Biochemist: The target is a YCII-related domain-containing protein from Spirosoma.

Target sequence: MQYVVHAYDHTDADALDRRMATRPAHLDYVRELKAKGQFVLGGALLDPVGQMIGSMLLLDLETEEQLADYLKSDPYIVQGVWDKVDVKPFRRADV

Starting minibinder: QSLSPEERRERLYERFKRYFRRARELIASGDPRDLEDAAEYAEQYLLQIKKYKGLGDEIEEIYEEFERLAEQLQ

Structural biologist: All the structures and binding effects here come from computation rather than measurement.

Biochemist: What do Q44→A and L47→F do in the binder's second helix?

Structural biologist: The mutant comes out behind in the prediction, with no reliable pose. In the template, the best design so far, Q44 lies against target L16, M20 and M52 and hydrogen-bonds to Q51 and the G50 and M52 backbone. Alanine cannot make those side-chain bonds. L47 rests on target G50 and Q51.

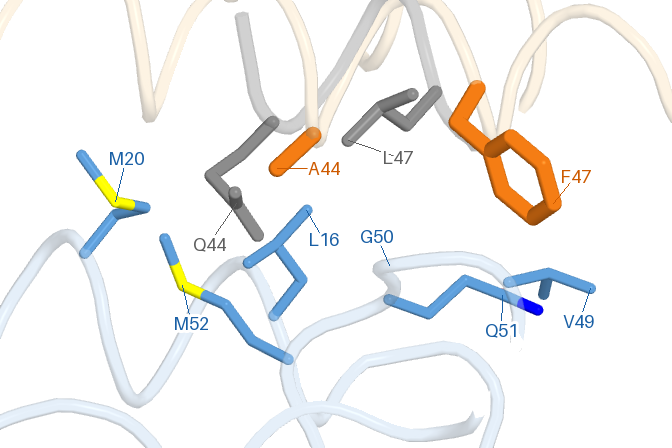
Q44→A and L47→F near target L16, M20 and V49 to M52, with old side chains gray, new ones orange and target residues blue. Throughout, dashed lines are the polar contacts of just the one model drawn; some don't hold up in repeat predictions, and the text doesn't count them.

Biochemist: And R21→E, E40→D and L47→F?

Structural biologist: Predicted affinity falls, and the binder's placement becomes uncertain. R21, in the first helix, has no steady contact, while E40, in the second, leans on target R23. Both mutants so far carry F47, making its bulk a suspect.

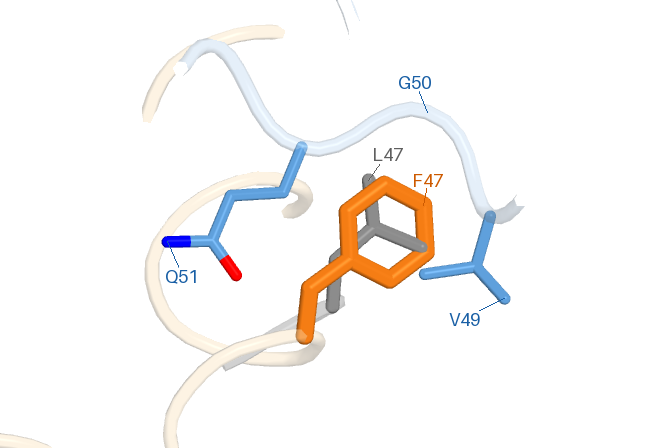
L47→F beside target V49, G50 and Q51.

Biochemist: What about R15→Y with Y45→F?

Structural biologist: They underperform in silico, leaving no trustworthy pose. R15, in the first helix, touches target A13; Y45, in the second, covers target L16 and M20. Losing either the charge or the hydroxyl could matter.

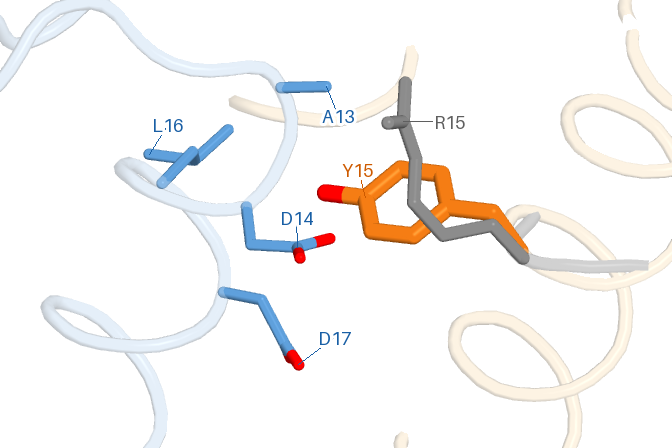
R15→Y overlaid on the earlier pose, near target A13, D14, L16 and D17.

Biochemist: How about R15→K with E40→I?

Structural biologist: These are predicted to improve binding, and the mutant becomes the template. K15 hydrogen-bonds to the target's A13 backbone and forms a salt bridge with D14. Position 40 trades target R23 for M52, a suitably greasy partner for isoleucine. Either edit could be responsible.

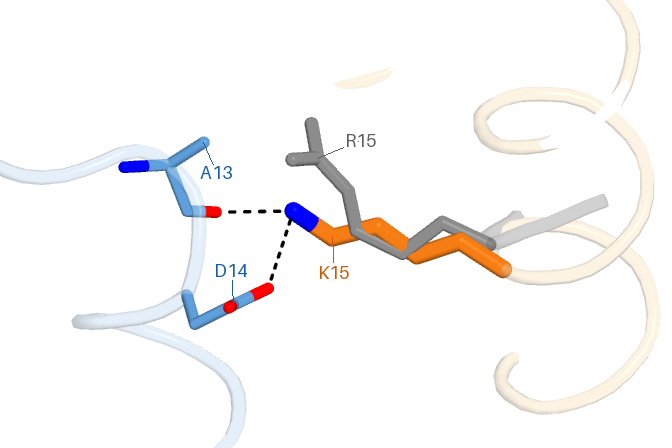
R15→K beside target A13 and D14.

Biochemist: What happens with D37→I, Q44→K and Y45→W, all in the second helix?

Structural biologist: Predicted affinity falls sharply, and no convincing pose emerges. Isoleucine cannot keep D37's salt bridge to target R23, lysine lacks Q44's amide, and tryptophan lacks the hydroxyl of Y45, which in this template hydrogen-bonds to target D17.

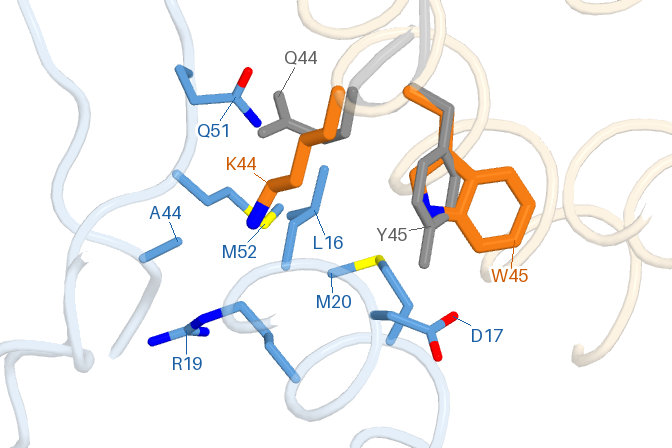
Q44→K and Y45→W overlaid on the earlier pose, near target L16, D17, M20, Q51 and M52.

Biochemist: And K15→V with Q44→R?

Structural biologist: That mutant comes out far behind in the prediction, without a dependable pose. Valine cannot pair with target D14. Arginine may be too long for Q44's place against the target loop, and its side chain cannot accept hydrogen bonds as an amide can.

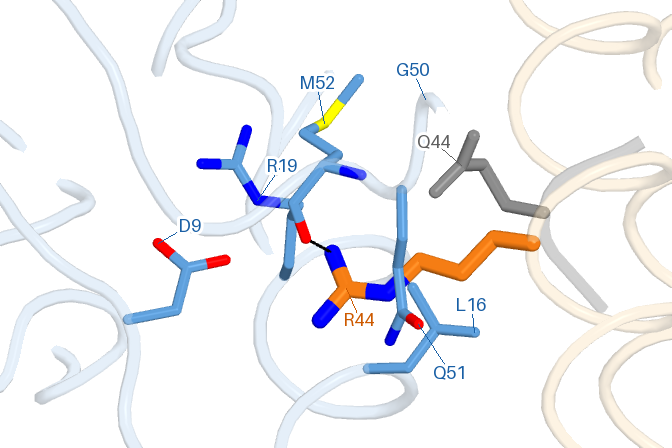
Q44→R near target L16 and G50 to M52.

Biochemist: What of I40→F and L47→S?

Structural biologist: They are predicted to impair binding. F40 keeps target M52 and adds L46, while S47 swaps leucine's packing for a hydrogen bond to target Q51. The binder shifts: its Y41 gains contacts with target R23 and M52, but its Q44 loses the bond to Q51. The new contacts apparently don't compensate.

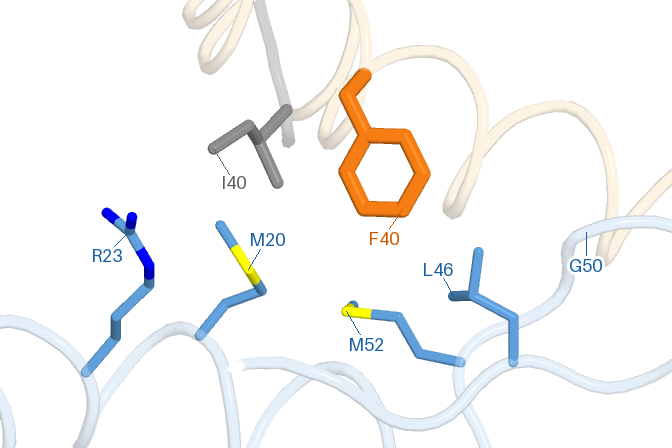
I40→F near target M20, R23, L46, G50 and M52.

Biochemist: How do Y45→D and L47→E fare?

Structural biologist: They underperform badly in silico, with no credible pose. Acids replace the residues covering target L16, M20, G50 and Q51. That probably sacrifices nonpolar packing, and D45 may repel target D17.

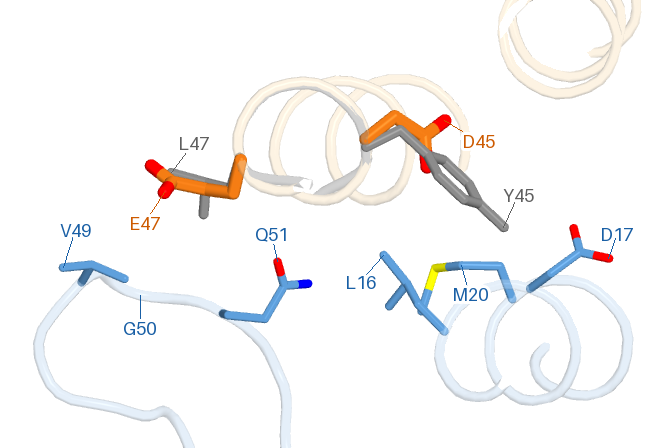
Y45→D and L47→E overlaid on the earlier pose, near target L16, D17, M20 and V49 to Q51.

Biochemist: And I40→D, Q44→I and Q48→M?

Structural biologist: Predicted affinity falls a long way, and the pose is unresolved. The template's I40 touches target M52, and Q48, further along that helix, touches L16. I suspect I44 most, since its side chain cannot hydrogen-bond to the target loop.

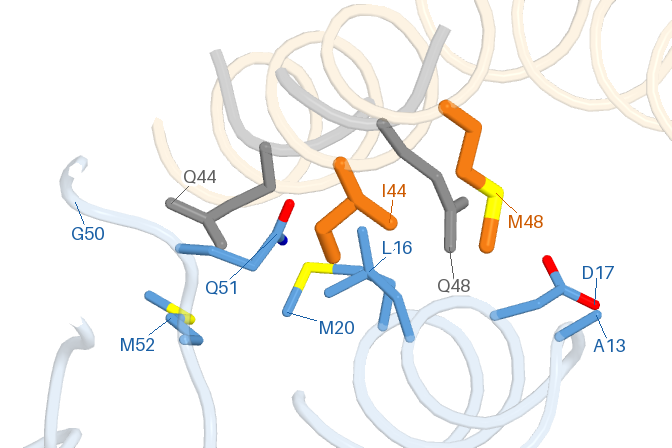
Q44→I and Q48→M overlaid on the earlier pose, near target L16, M20 and G50 to M52.

Biochemist: What about E14→R in the first helix and A39→V in the second?

Structural biologist: The mutant outperforms the template in silico and replaces it. Neither position touches the target steadily, before or after. Elsewhere, binder R8 gains target A13 and D14, and R11 pairs with D17, while I40 leaves M52. A more positive first helix may suit those aspartates.

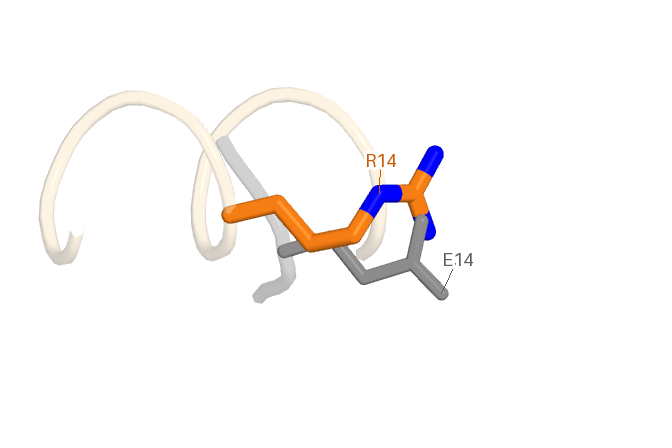
E14→R with the old binder overlaid on the new pose, and no target residue close enough to draw.

Biochemist: And R11→K with L47→F?

Structural biologist: These are predicted to impair binding severely. K11 loses arginine's salt bridges to target D14 and D17, and binder R8 loses its contacts too. F47 lies on target V49 and G50 instead of G50 and Q51. Both changes could contribute.

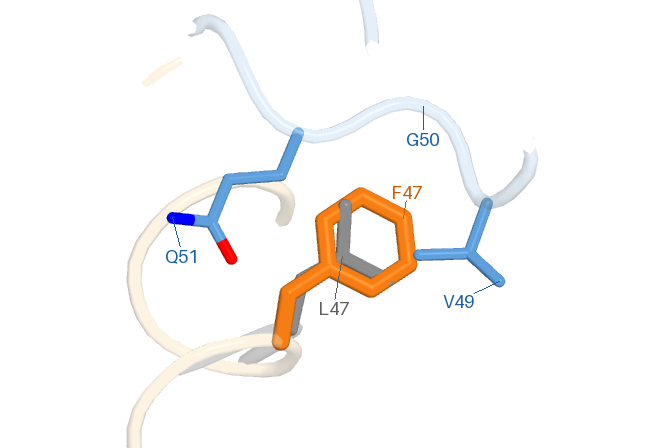
L47→F against target V49, G50 and Q51.

Biochemist: What do R8→M, R33→W and Y41→W give?

Structural biologist: A large fall in predicted affinity. M8 loses the salt bridge to target D14 and only grazes A13. In the second helix, W33 removes a like-charge encounter with target R31 and rests on L27. W41 still touches target M20 but loses tyrosine's bond to its backbone and contact with R23. The losses seem to dominate.

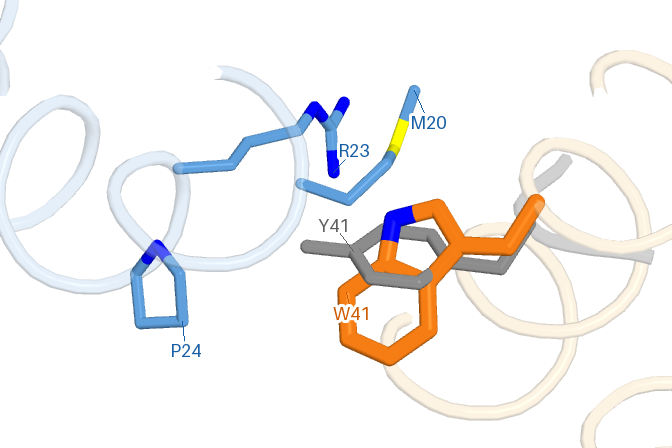
Y41→W near target M20, R23 and P24.

Biochemist: How about Y19→R in the first helix and I62→T in the third?

Structural biologist: The pair comes out ahead in the prediction and is carried forward. Neither old residue has a steady contact, nor does T62, but R19 forms a salt bridge with target D17, a plausible source of the gain. Binder I40 also picks up target R23 and M52, and Q44 adds a backbone hydrogen bond with Q51, though R8 and R11 release target D14.

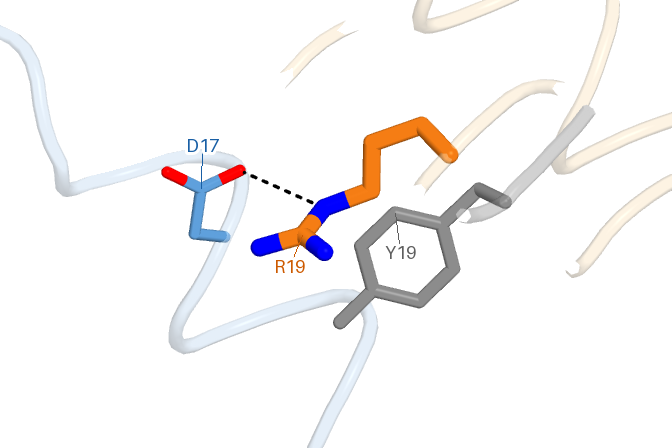
Y19→R beside target D17, with the old binder overlaid on the new pose.

Biochemist: And L47→F with L55→V?

Structural biologist: Predicted affinity falls steeply. Position 55, in a binder loop, has no steady contact either way. F47 still lies on target G50 and Q51, but Q44's new backbone bond disappears. The ring may disturb the fit, though V55 could act indirectly.

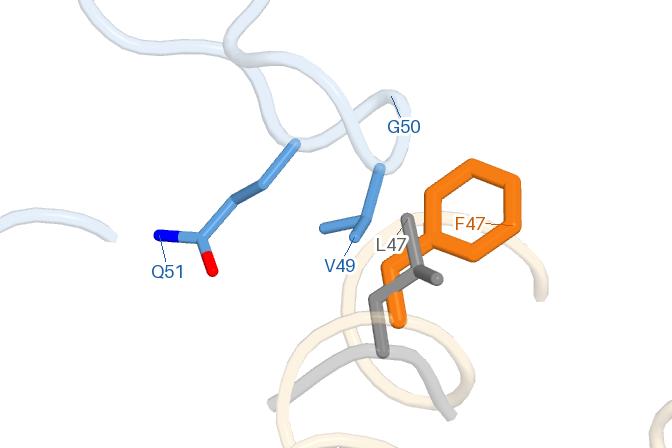
L47→F near target V49, G50 and Q51.

Biochemist: What about P32→V and Y41→F in the second helix?

Structural biologist: This mutant lands far behind in the prediction. F41 keeps target M20 and adds R23, yet binder R19 loses target D17, and I40 loses R23 and M52. Position 32 makes no steady contact, but replacing proline might alter how the helix begins.

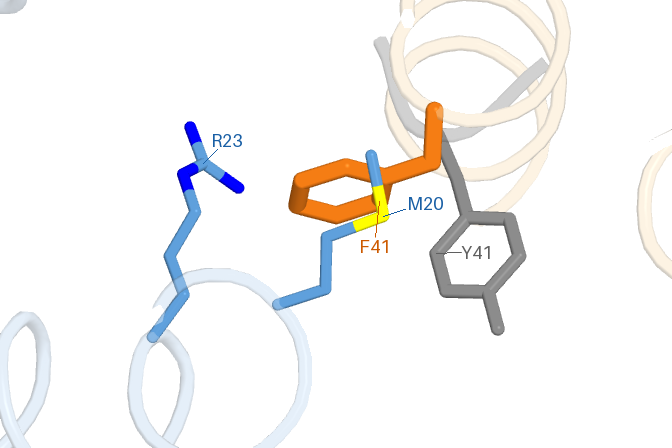
Y41→F beside target M20 and R23.

Biochemist: And R11→K with I40→D?

Structural biologist: Predicted affinity rises, giving a new template. D40 keeps isoleucine's contacts with target R23 and M52 and adds a salt bridge to R23, while binder R33 pairs with target D28. By now R11 has no steady contact for lysine to lose. Both substitutions appeared in losing mutants, so context seems to matter.

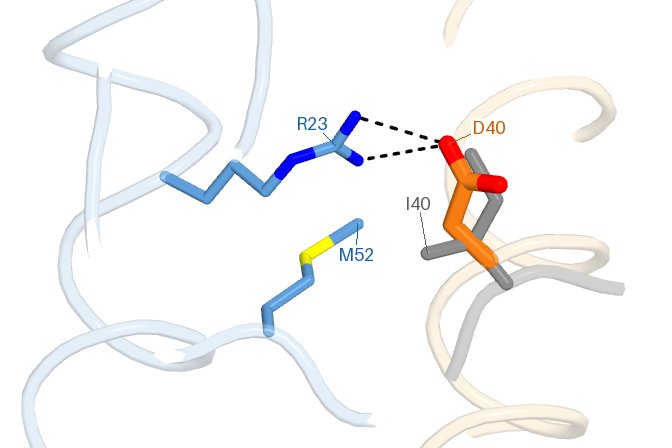
I40→D beside target R23 and M52.

Biochemist: What follows from R19→A and L47→Q?

Structural biologist: They are predicted to impair binding greatly, and no reliable pose remains. Alanine cannot bridge to target D17, and glutamine puts a polar group where leucine lies against target G50 and Q51.

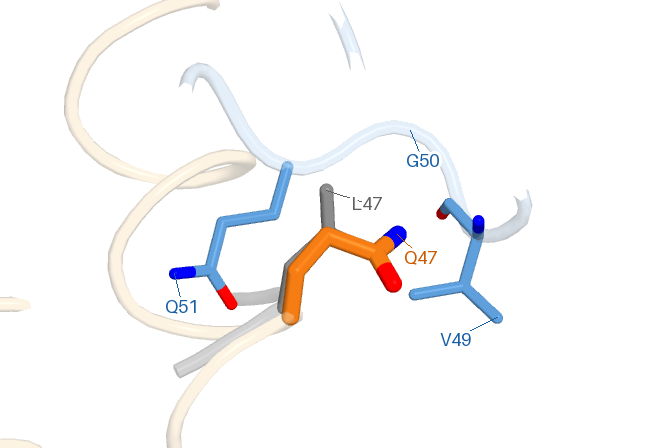
L47→Q near target V49, G50 and Q51.

Biochemist: How do R22→M, D37→E and Y41→F fare?

Structural biologist: They outperform the template in silico and are kept. The longer E37 retains the salt bridge to target R23 and now also packs against it. F41 touches target M20 as tyrosine did, so its hydroxyl seems dispensable here. Position 22, in the first helix, has no steady contact before or after. No edit can be credited alone.

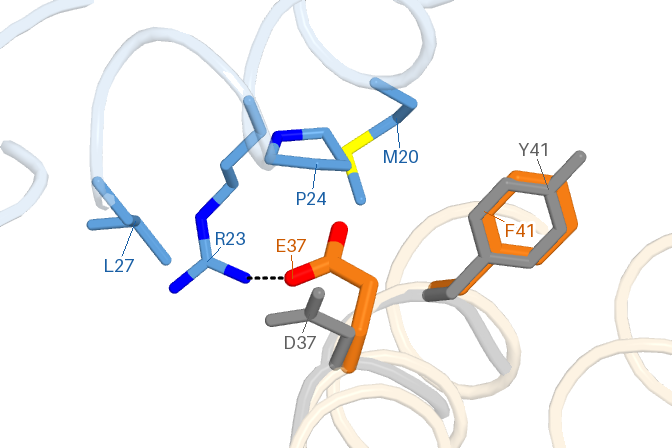
D37→E and Y41→F near target M20, R23, P24 and L27.

Biochemist: Which design is best overall?

Structural biologist: That last mutant, which comes out far ahead of the start in the prediction, with a confidently modelled interface.

Final sequence: QSLSPEERREKLYRKFKRRFRMARELIASGDPRDLEEAVDFAEQYLLQIKKYKGLGDEIEETYEEFERLAEQLQ

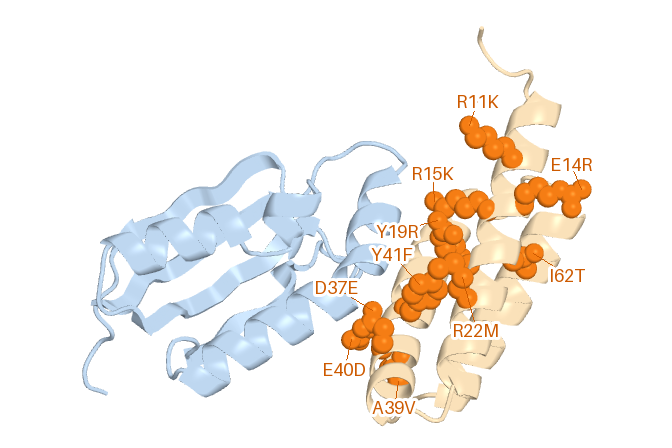
The final complex, with the target pale blue, the binder pale orange and side chains that differ from the start as orange spheres.

Biochemist: So what does this target want from a binder?

Structural biologist: The predictions favor a second helix that covers target L16, M20 and the G50 to M52 loop. That means glutamine at binder 44 to hydrogen-bond to the loop's backbone, tyrosine at 45 to pack and reach target D17, leucine at 47, and an aromatic ring at 41 against M20.

Around that core, they favor complementary charges: binder K15 and R19 for target D17, E37 and D40 for target R23, and R33 for target D28. Avoid replacing Q44, Y45 or L47, especially putting phenylalanine at 47. Every mutant that changed one of them does worse in silico, although each carried other edits too.